Client: The site I'm interested in has an exposed tryptophan on a beta strand, in a cadherin domain of human Cadherin-6. The binder is a nanobody, and both chains are numbered sequentially.

Target: SKLAYILQIREDAQINTTIGSVTAQDPDAARNPVKYSVDRHTDMDRIFNIDSGNGSIFTSKLLDRETLLWHNITVIATEINNPKQSSRVPLYIKVLDVNDNAP

Starting nanobody: QVQLVETGGGLVQAGGSLRLSCAASGNIFSINIMGWFRQAPGKQRELVAAIDRDGSTRYADSVKGRFTISRDNTKGSVYLQMNSLKPEDTAVYYCAASSEIPKYLYQSYWGRGTQVTVSS

Predicted starting complex, target first:
Amino acid sequence: SKLAYILQIREDAQINTTIGSVTAQDPDAARNPVKYSVDRHTDMDRIFNIDSGNGSIFTSKLLDRETLLWHNITVIATEINNPKQSSRVPLYIKVLDVNDNAP
Amino acid sequence: QVQLVETGGGLVQAGGSLRLSCAASGNIFSINIMGWFRQAPGKQRELVAAIDRDGSTRYADSVKGRFTISRDNTKGSVYLQMNSLKPEDTAVYYCAASSEIPKYLYQSYWGRGTQVTVSS
């Protein structure tokens, strides 16, 4: 079965704030190394990015909760040694209110 | 640590209703978002509904108007009222939570799932 993630981030997060990580591999299982990327069609404004090697998800732009409270982005995990094998991992990211103190 | 336990699944005829419940235990004050996902055989796990501590909700388009998520502020529980059920709603339903861990990282937690089967 495929994984999905529900994550959250404060609306005042600075650029390059890590919000979590995705893993498509079990460190105790057979090693099929993957690289991670964001399906840009699901994040057209390029608000989020992912470390291709370790799956760490981080911001690339400042957030605006007034514009969008929820982001539904998709991460693609592609097997390095078999690039036709990939999986899609949906992320649902809620932008949290910062105590009425807008950035 | 957070543990999630779902109840309320079962077999129901099309057009019927079910109410799913999810109780969180452990460090429940670290939970900001709770929600329900579902997975049918051979399909990707998909978000059904989510709710934050402020009561703000999000629904999948396929369930809008039929399903209602709610949260019990005193018990740390989340509920999914499912009305007008269709055979395509048949799936294992998972409770999910997102909680903070040190250094601004967040962890997703999942229940074991409860089967919902909608017969024609």

Consultant: That is the target's Trp70. Every structure and outcome here is computed, with binding judged from modelled complexes rather than measured. Each design is compared with the parent sequence, the best so far, which stays in place unless I say otherwise.

Client: What does the binder's Asp52 to Gln do, in CDR2?

Consultant: It is predicted to be deleterious. Asp52 forms a salt bridge with the target's Lys94, and with neutral Gln no reliable complex emerges. The charge probably matters.

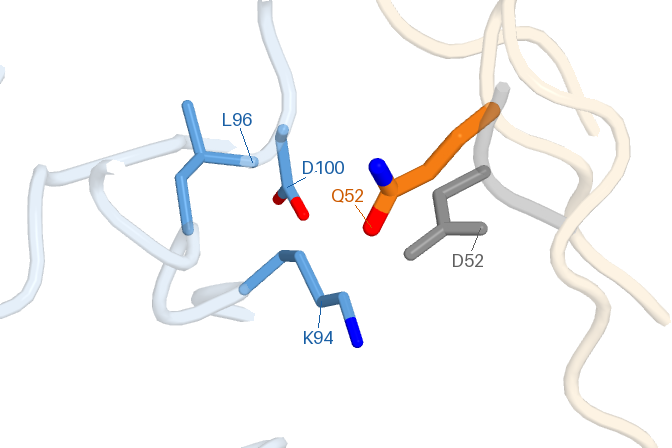
Asp52 to Gln near the target's Lys94, with the old side chain gray, the new one orange and target residues blue. Dashes in these pictures mark polar contacts in a single prediction; only those that persist from model to model count as bonds in the text.

Client: And Ser108 to Asn, in CDR3?

Consultant: Predicted binding is improved, making this the parent sequence. Asn keeps Ser's hydrogen bond to the target's Ile6 backbone and also packs against that residue, plausibly through its greater reach. The binder's Leu47 gains a backbone hydrogen bond to the target's Tyr92.

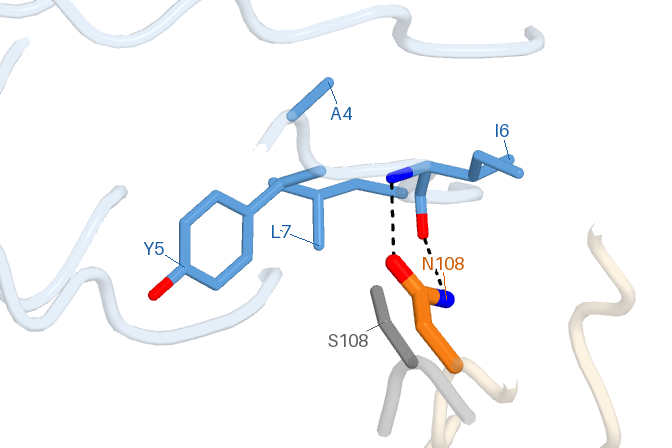
Ser108 to Asn beside the target's Tyr5 and Ile6.

Client: Ile33 to Val, in CDR1?

Consultant: Expect a weaker binder. Ile33 lies against the target's Ile6, Gln8, Trp70 and Lys94, whereas the Val design has no dependable placement. One carbon fewer may leave that space underfilled.

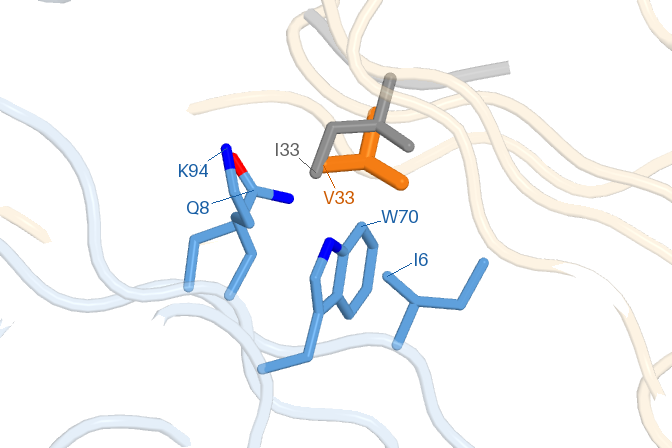
Ile33 to Val among the target's Ile6, Gln8, Trp70 and Lys94.

Client: What about Asp52 to Met with Arg58 to Pro, both in CDR2?

Consultant: That design is far inferior by the score, and its docking is uncertain. Met cannot form the salt bridge to the target's Lys94, and Pro replaces an Arg resting on Trp70. Either could be responsible.

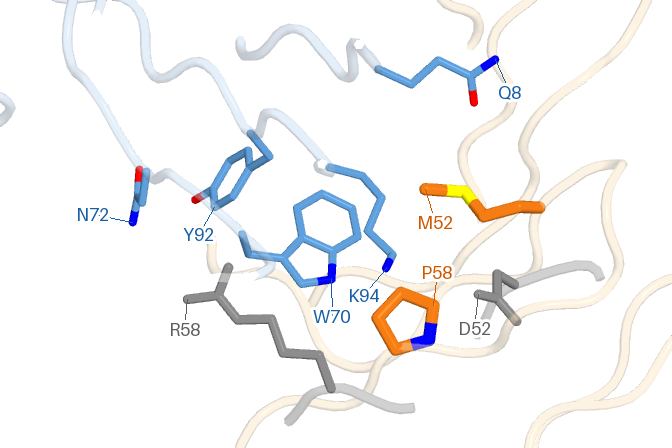
Asp52 to Met and Arg58 to Pro near the target's Trp70 and Lys94.

Client: Asn108 to Gly?

Consultant: Predicted binding is sharply reduced, with no trustworthy pose. Gly has no side chain to pack on the target's Ile6 or bond to its backbone, and may also loosen the loop.

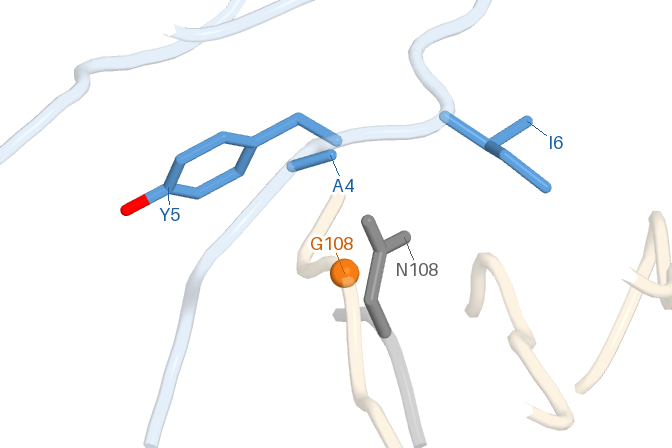
Asn108 to Gly beside the target's Ala4, Tyr5 and Ile6.

Client: Ile33 to Leu, together with Tyr106 to Gln in CDR3?

Consultant: The pair is predicted to be beneficial, and both enter the parent sequence. Leu keeps Ile's contacts. Where Tyr leans on the target's Gln8, Gln106 packs on Leu7 and Gln8 and hydrogen bonds to the backbones of Gln8 and Ile19. Those bonds are a plausible cause, though this design cannot separate the mutations.

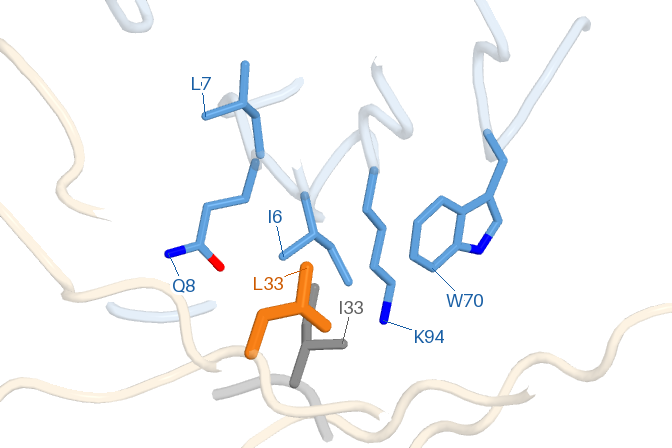
Ile33 to Leu among the target's Ile6, Gln8, Trp70 and Lys94.

Client: Leu33 to Trp, plus the binder's Ser56 to Glu in CDR2?

Consultant: This is expected to be a much weaker binder, and the model cannot place it convincingly. Trp may overcrowd the space Leu fills beside the target's Ile6 and Trp70, while Glu replaces a Ser that hydrogen bonds to Lys94.

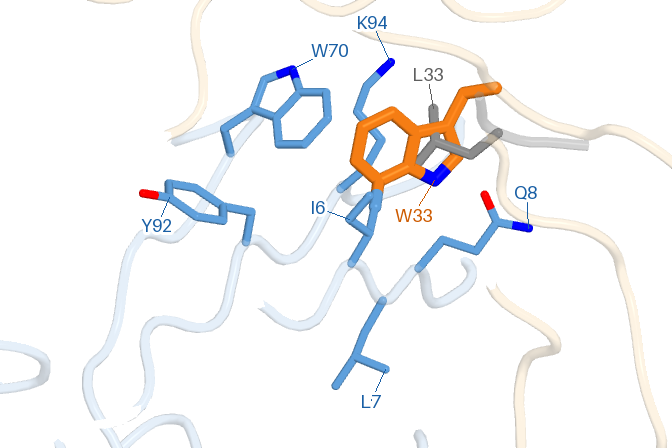
Leu33 to Trp among the target's Ile6, Trp70 and Lys94.

Client: How about Ala50 to Asp and Arg58 to Leu in CDR2, with Glu100 to Ser and Asn108 to Tyr in CDR3?

Consultant: Together they are predicted to be strongly deleterious, leaving the complex unresolved. Asp puts a charge where Ala meets the target's Trp70, Leu cannot make Arg's hydrogen bond to Asn72, and Tyr brings bulk beside Ile6. The binder's Glu100 only grazes the target's Gln8. No single mutation can be blamed.

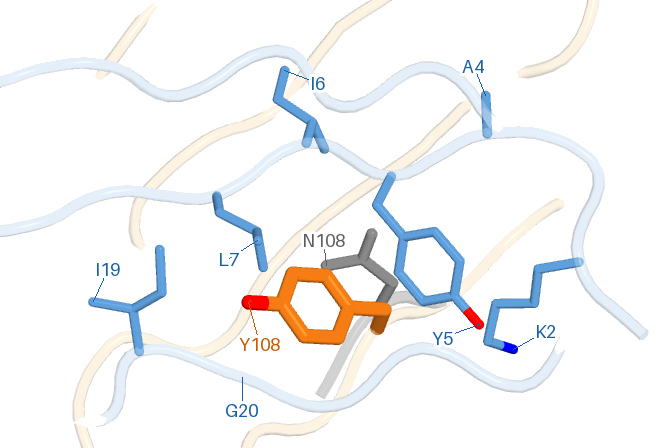
Asn108 to Tyr, overlaid on the parent's pose, near the target's Tyr5 and Ile6.

Client: Ala50 to Phe?

Consultant: It is inferior by the score. Ala touches just the target's Trp70, and Phe also reaches Ile6 and Tyr92. However, the binder's Leu33 loses contact with Ile6, and its Gln106 loses the bond to Ile19. The ring seems to gain packing at its neighbours' expense.

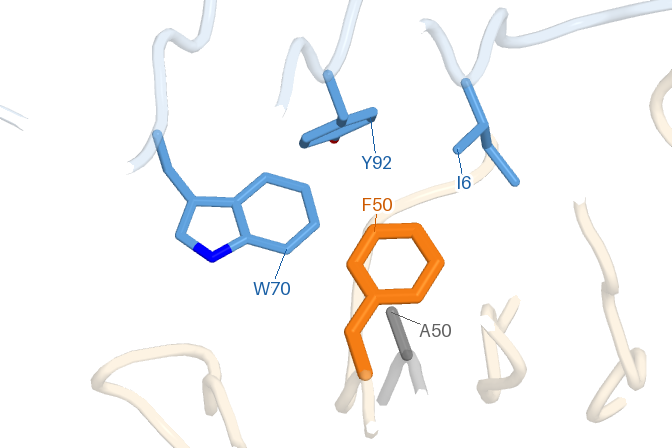
Ala50 to Phe against the target's Ile6, Trp70 and Tyr92.

Client: Ala50 to Pro, Asp52 to Gln, Glu100 to Tyr and, also in CDR3, Leu105 to Arg?

Consultant: Predicted binding is greatly reduced, and no credible arrangement appears. Gln52 again removes the charge facing the target's Lys94, and Pro may distort the strand facing Trp70. The binder's Glu100 and Leu105 have only marginal contacts to lose.

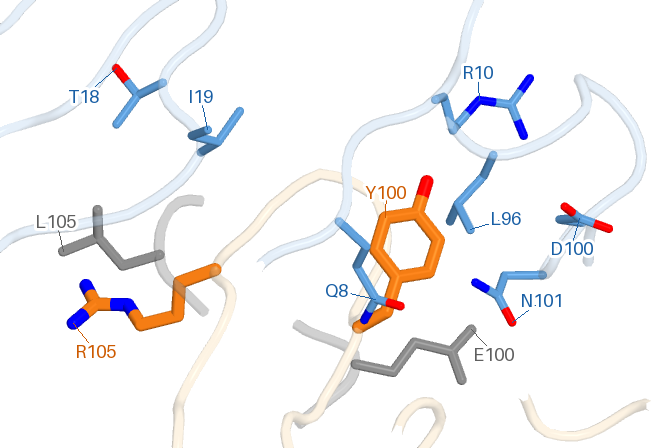
Glu100 to Tyr and Leu105 to Arg, overlaid on the parent's pose, near the target's Gln8, Thr18 and Ile19.

Client: Ser98 to Asn, in CDR3?

Consultant: This is expected to be a much stronger binder, and it becomes the parent sequence. In the outgoing parent, Ser only brushes the target's Ile6 and Gln8. Asn hydrogen bonds to the Ile6 backbone, so it and the binder's Asn108 apparently hold the same stretch of strand.

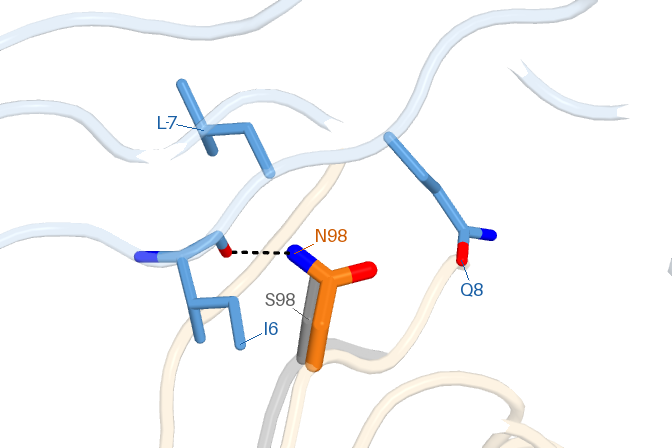
Ser98 to Asn beside the target's Ile6, Leu7 and Gln8.

Client: Asn32 to Tyr and Leu33 to Phe in CDR1, with Asp52 to Glu and Arg53 to Asn in CDR2?

Consultant: The design is far inferior by the score, with no settled binding mode. Aromatic rings replace the Asn bonded to the target's Gln8 and the Leu beside Trp70, possibly crowding both. Glu keeps the charge facing Lys94 but lengthens the side chain, and Arg53 has no steady contact to lose.

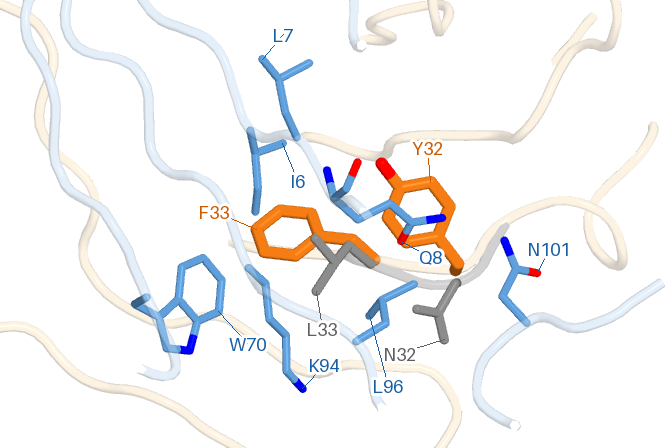
Asn32 to Tyr and Leu33 to Phe, overlaid on the parent's pose, near the target's Gln8, Trp70 and Lys94.

Client: Asn32 to Ser, Ala50 to Ile, Arg58 to Pro and Asn108 to Val?

Consultant: Predicted binding is heavily reduced. Ser still bonds to the target's Gln8, and Ile adds packing on Ile6 and Tyr92. Pro and Val keep their packing but lose hydrogen bonds to Asn72 and the Ile6 backbone, respectively. Framework bonds to the target's Arg88 and Tyr92 also vanish. Nonpolar contact seems a poor substitute here.

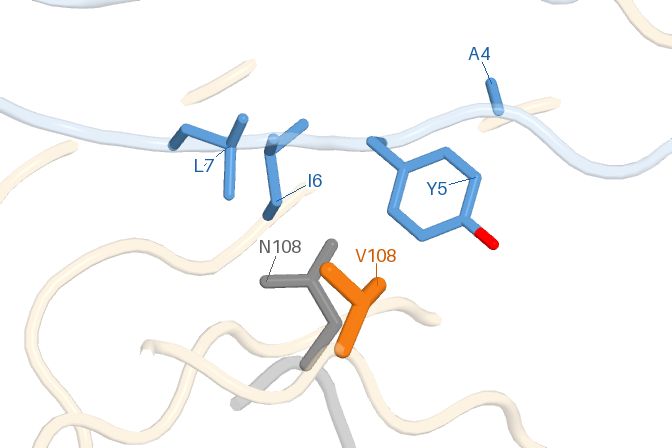
Asn108 to Val beside the target's Tyr5 and Ile6.

Client: Ser99 to Ala, in CDR3?

Consultant: It is predicted to be neutral. Neither side chain engages the target consistently, so the hydroxyl looks dispensable.

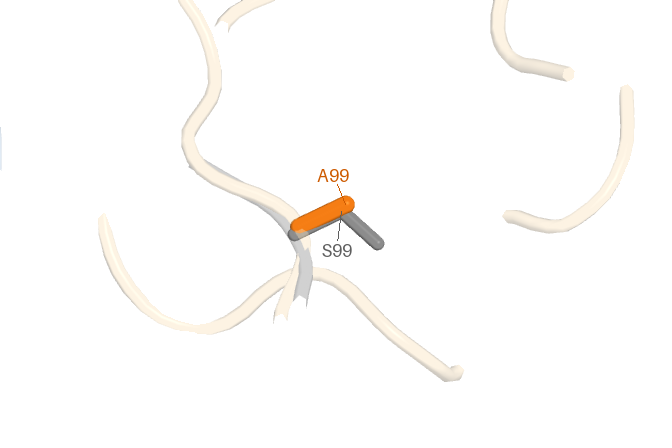
Ser99 to Ala, with no target residue close enough to draw.

Client: Gln106 back to Tyr?

Consultant: The reversal is predicted to be deleterious. Tyr packs on the target's Gln8, Thr18 and Ile19 but lacks Gln's hydrogen bonds to the Gln8 and Ile19 backbones, and several bonds elsewhere disappear. This suggests Gln106 contributes to the earlier paired gain.

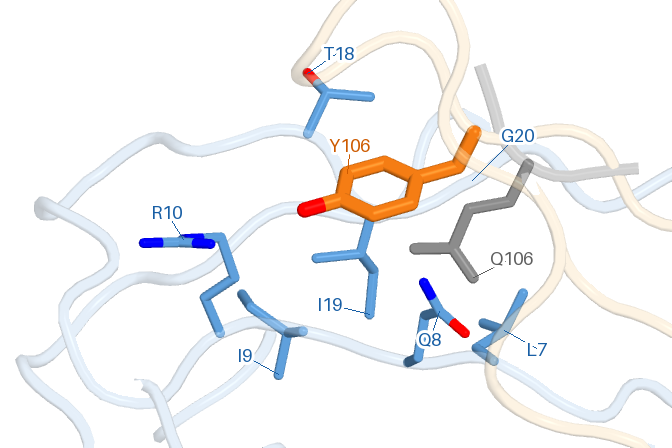
Gln106 to Tyr near the target's Gln8, Thr18 and Ile19.

Client: Ser99 to Ala with its CDR3 neighbour, Gln107 to Thr?

Consultant: Predicted binding is essentially unchanged. Neither position has a lasting target contact, before or after.

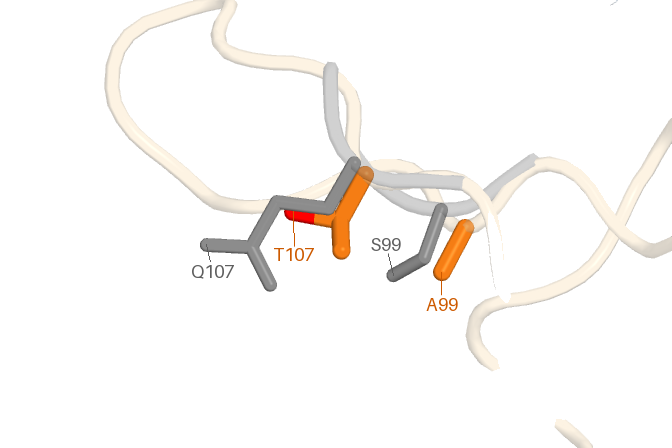
Ser99 to Ala and Gln107 to Thr, with no target residue within drawing range.

Client: Asn32 to Thr, Asp52 to Tyr, Asn98 to Leu and Asn108 to Leu?

Consultant: Expect a far weaker binder, whose position on the target is unclear. The leucines resemble Asn in size but cannot hydrogen bond to the target's Ile6 backbone. Tyr forfeits the Lys94 salt bridge, and Thr replaces a partner of Gln8. The losses cannot be apportioned.

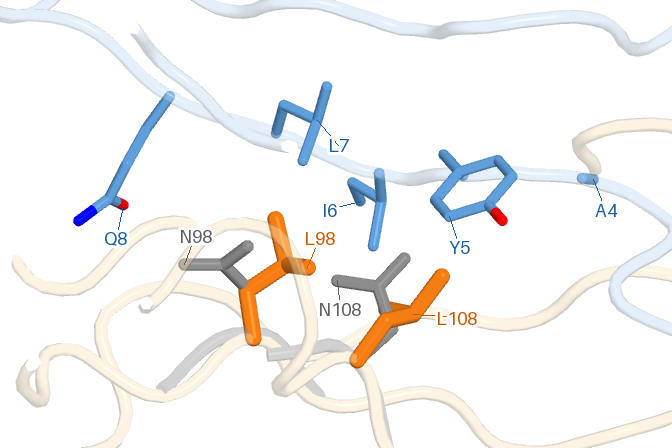
Asn98 to Leu and Asn108 to Leu, overlaid on the parent's pose, near the target's Ile6 and Gln8.

Client: Pro102 to Gly, in CDR3?

Consultant: The two are about level by the score. Neither residue holds onto the target, and the likely extra flexibility seems tolerated.

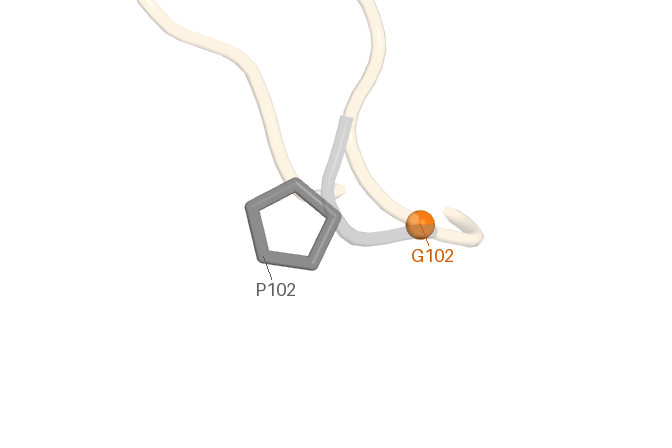
Pro102 to Gly, with the old binder laid onto the new pose and no target residue near enough to draw.

Client: Phe29 to Ser in CDR1, with the binder's Ser56 to Asp, Pro102 to Gly and Leu105 to Gly?

Consultant: This combination is superior by the score and becomes the parent sequence. Positions 29, 102 and 105 make no steady contact either way, and Asp56, like Ser, only skims the target's Lys94. The binder's Tyr104 newly packs on the target's Thr18, Ile19 and Gly20. Perhaps the glycines let the loop settle there, but the mutated residues' own contacts don't explain the gain.

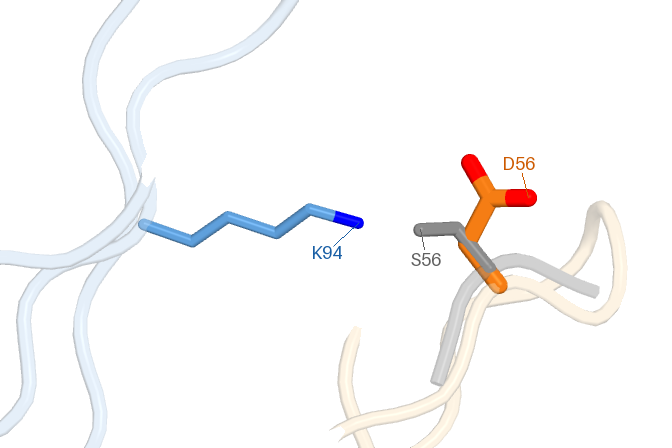
The binder's Ser56 to Asp near the target's Lys94.

Client: Which design is best overall?

Consultant: That one, which is far superior to the start by the score and has a confidently predicted interface. It carries Ser29, Leu33, Asp56, Asn98, Gly102, Gly105, Gln106 and Asn108.

Its sequence: QVQLVETGGGLVQAGGSLRLSCAASGNISSINLMGWFRQAPGKQRELVAAIDRDGDTRYADSVKGRFTISRDNTKGSVYLQMNSLKPEDTAVYYCAANSEIGKYGQQNYWGRGTQVTVSS

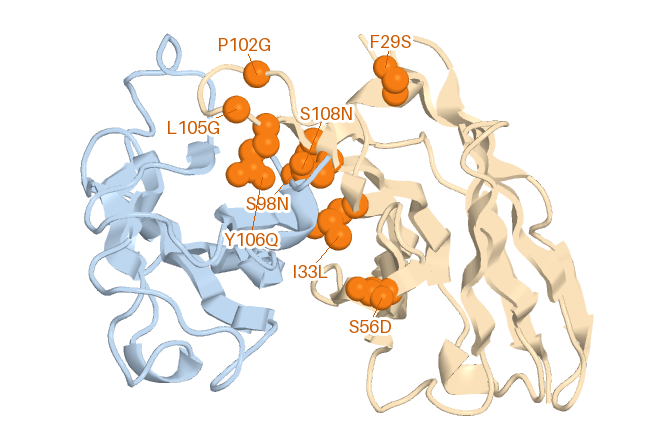
The whole final complex, with the target pale blue, the binder pale orange and side chains that differ from the start as orange spheres.

Client: So what does this target want from a binder?

Consultant: The predictions favor amide side chains that hydrogen bond to its backbone: Asn98 and Asn108 to the target's Ile6, and Gln106 to its Gln8 and Ile19. They also favor Asp52 opposite the target's Lys94. Around its Trp70, the preferred set is a mid-sized aliphatic residue such as Leu33, a small Ala50, and Arg58 reaching to the target's Asn72. The binder's framework supports these, with Phe37 and Leu47 on the target's Tyr92 and Trp110 on its Ala4.

Binder positions 99, 102 and 107 look tolerant. The predictions disfavor neutralizing 52, shrinking 33 to Val, and placing Phe at 50, Tyr at 106 or Gly at 108. Aromatics at 33, Pro at 58 and nonpolar replacements for Asn98 or Asn108 also look worth avoiding, though that evidence comes only from combined mutations.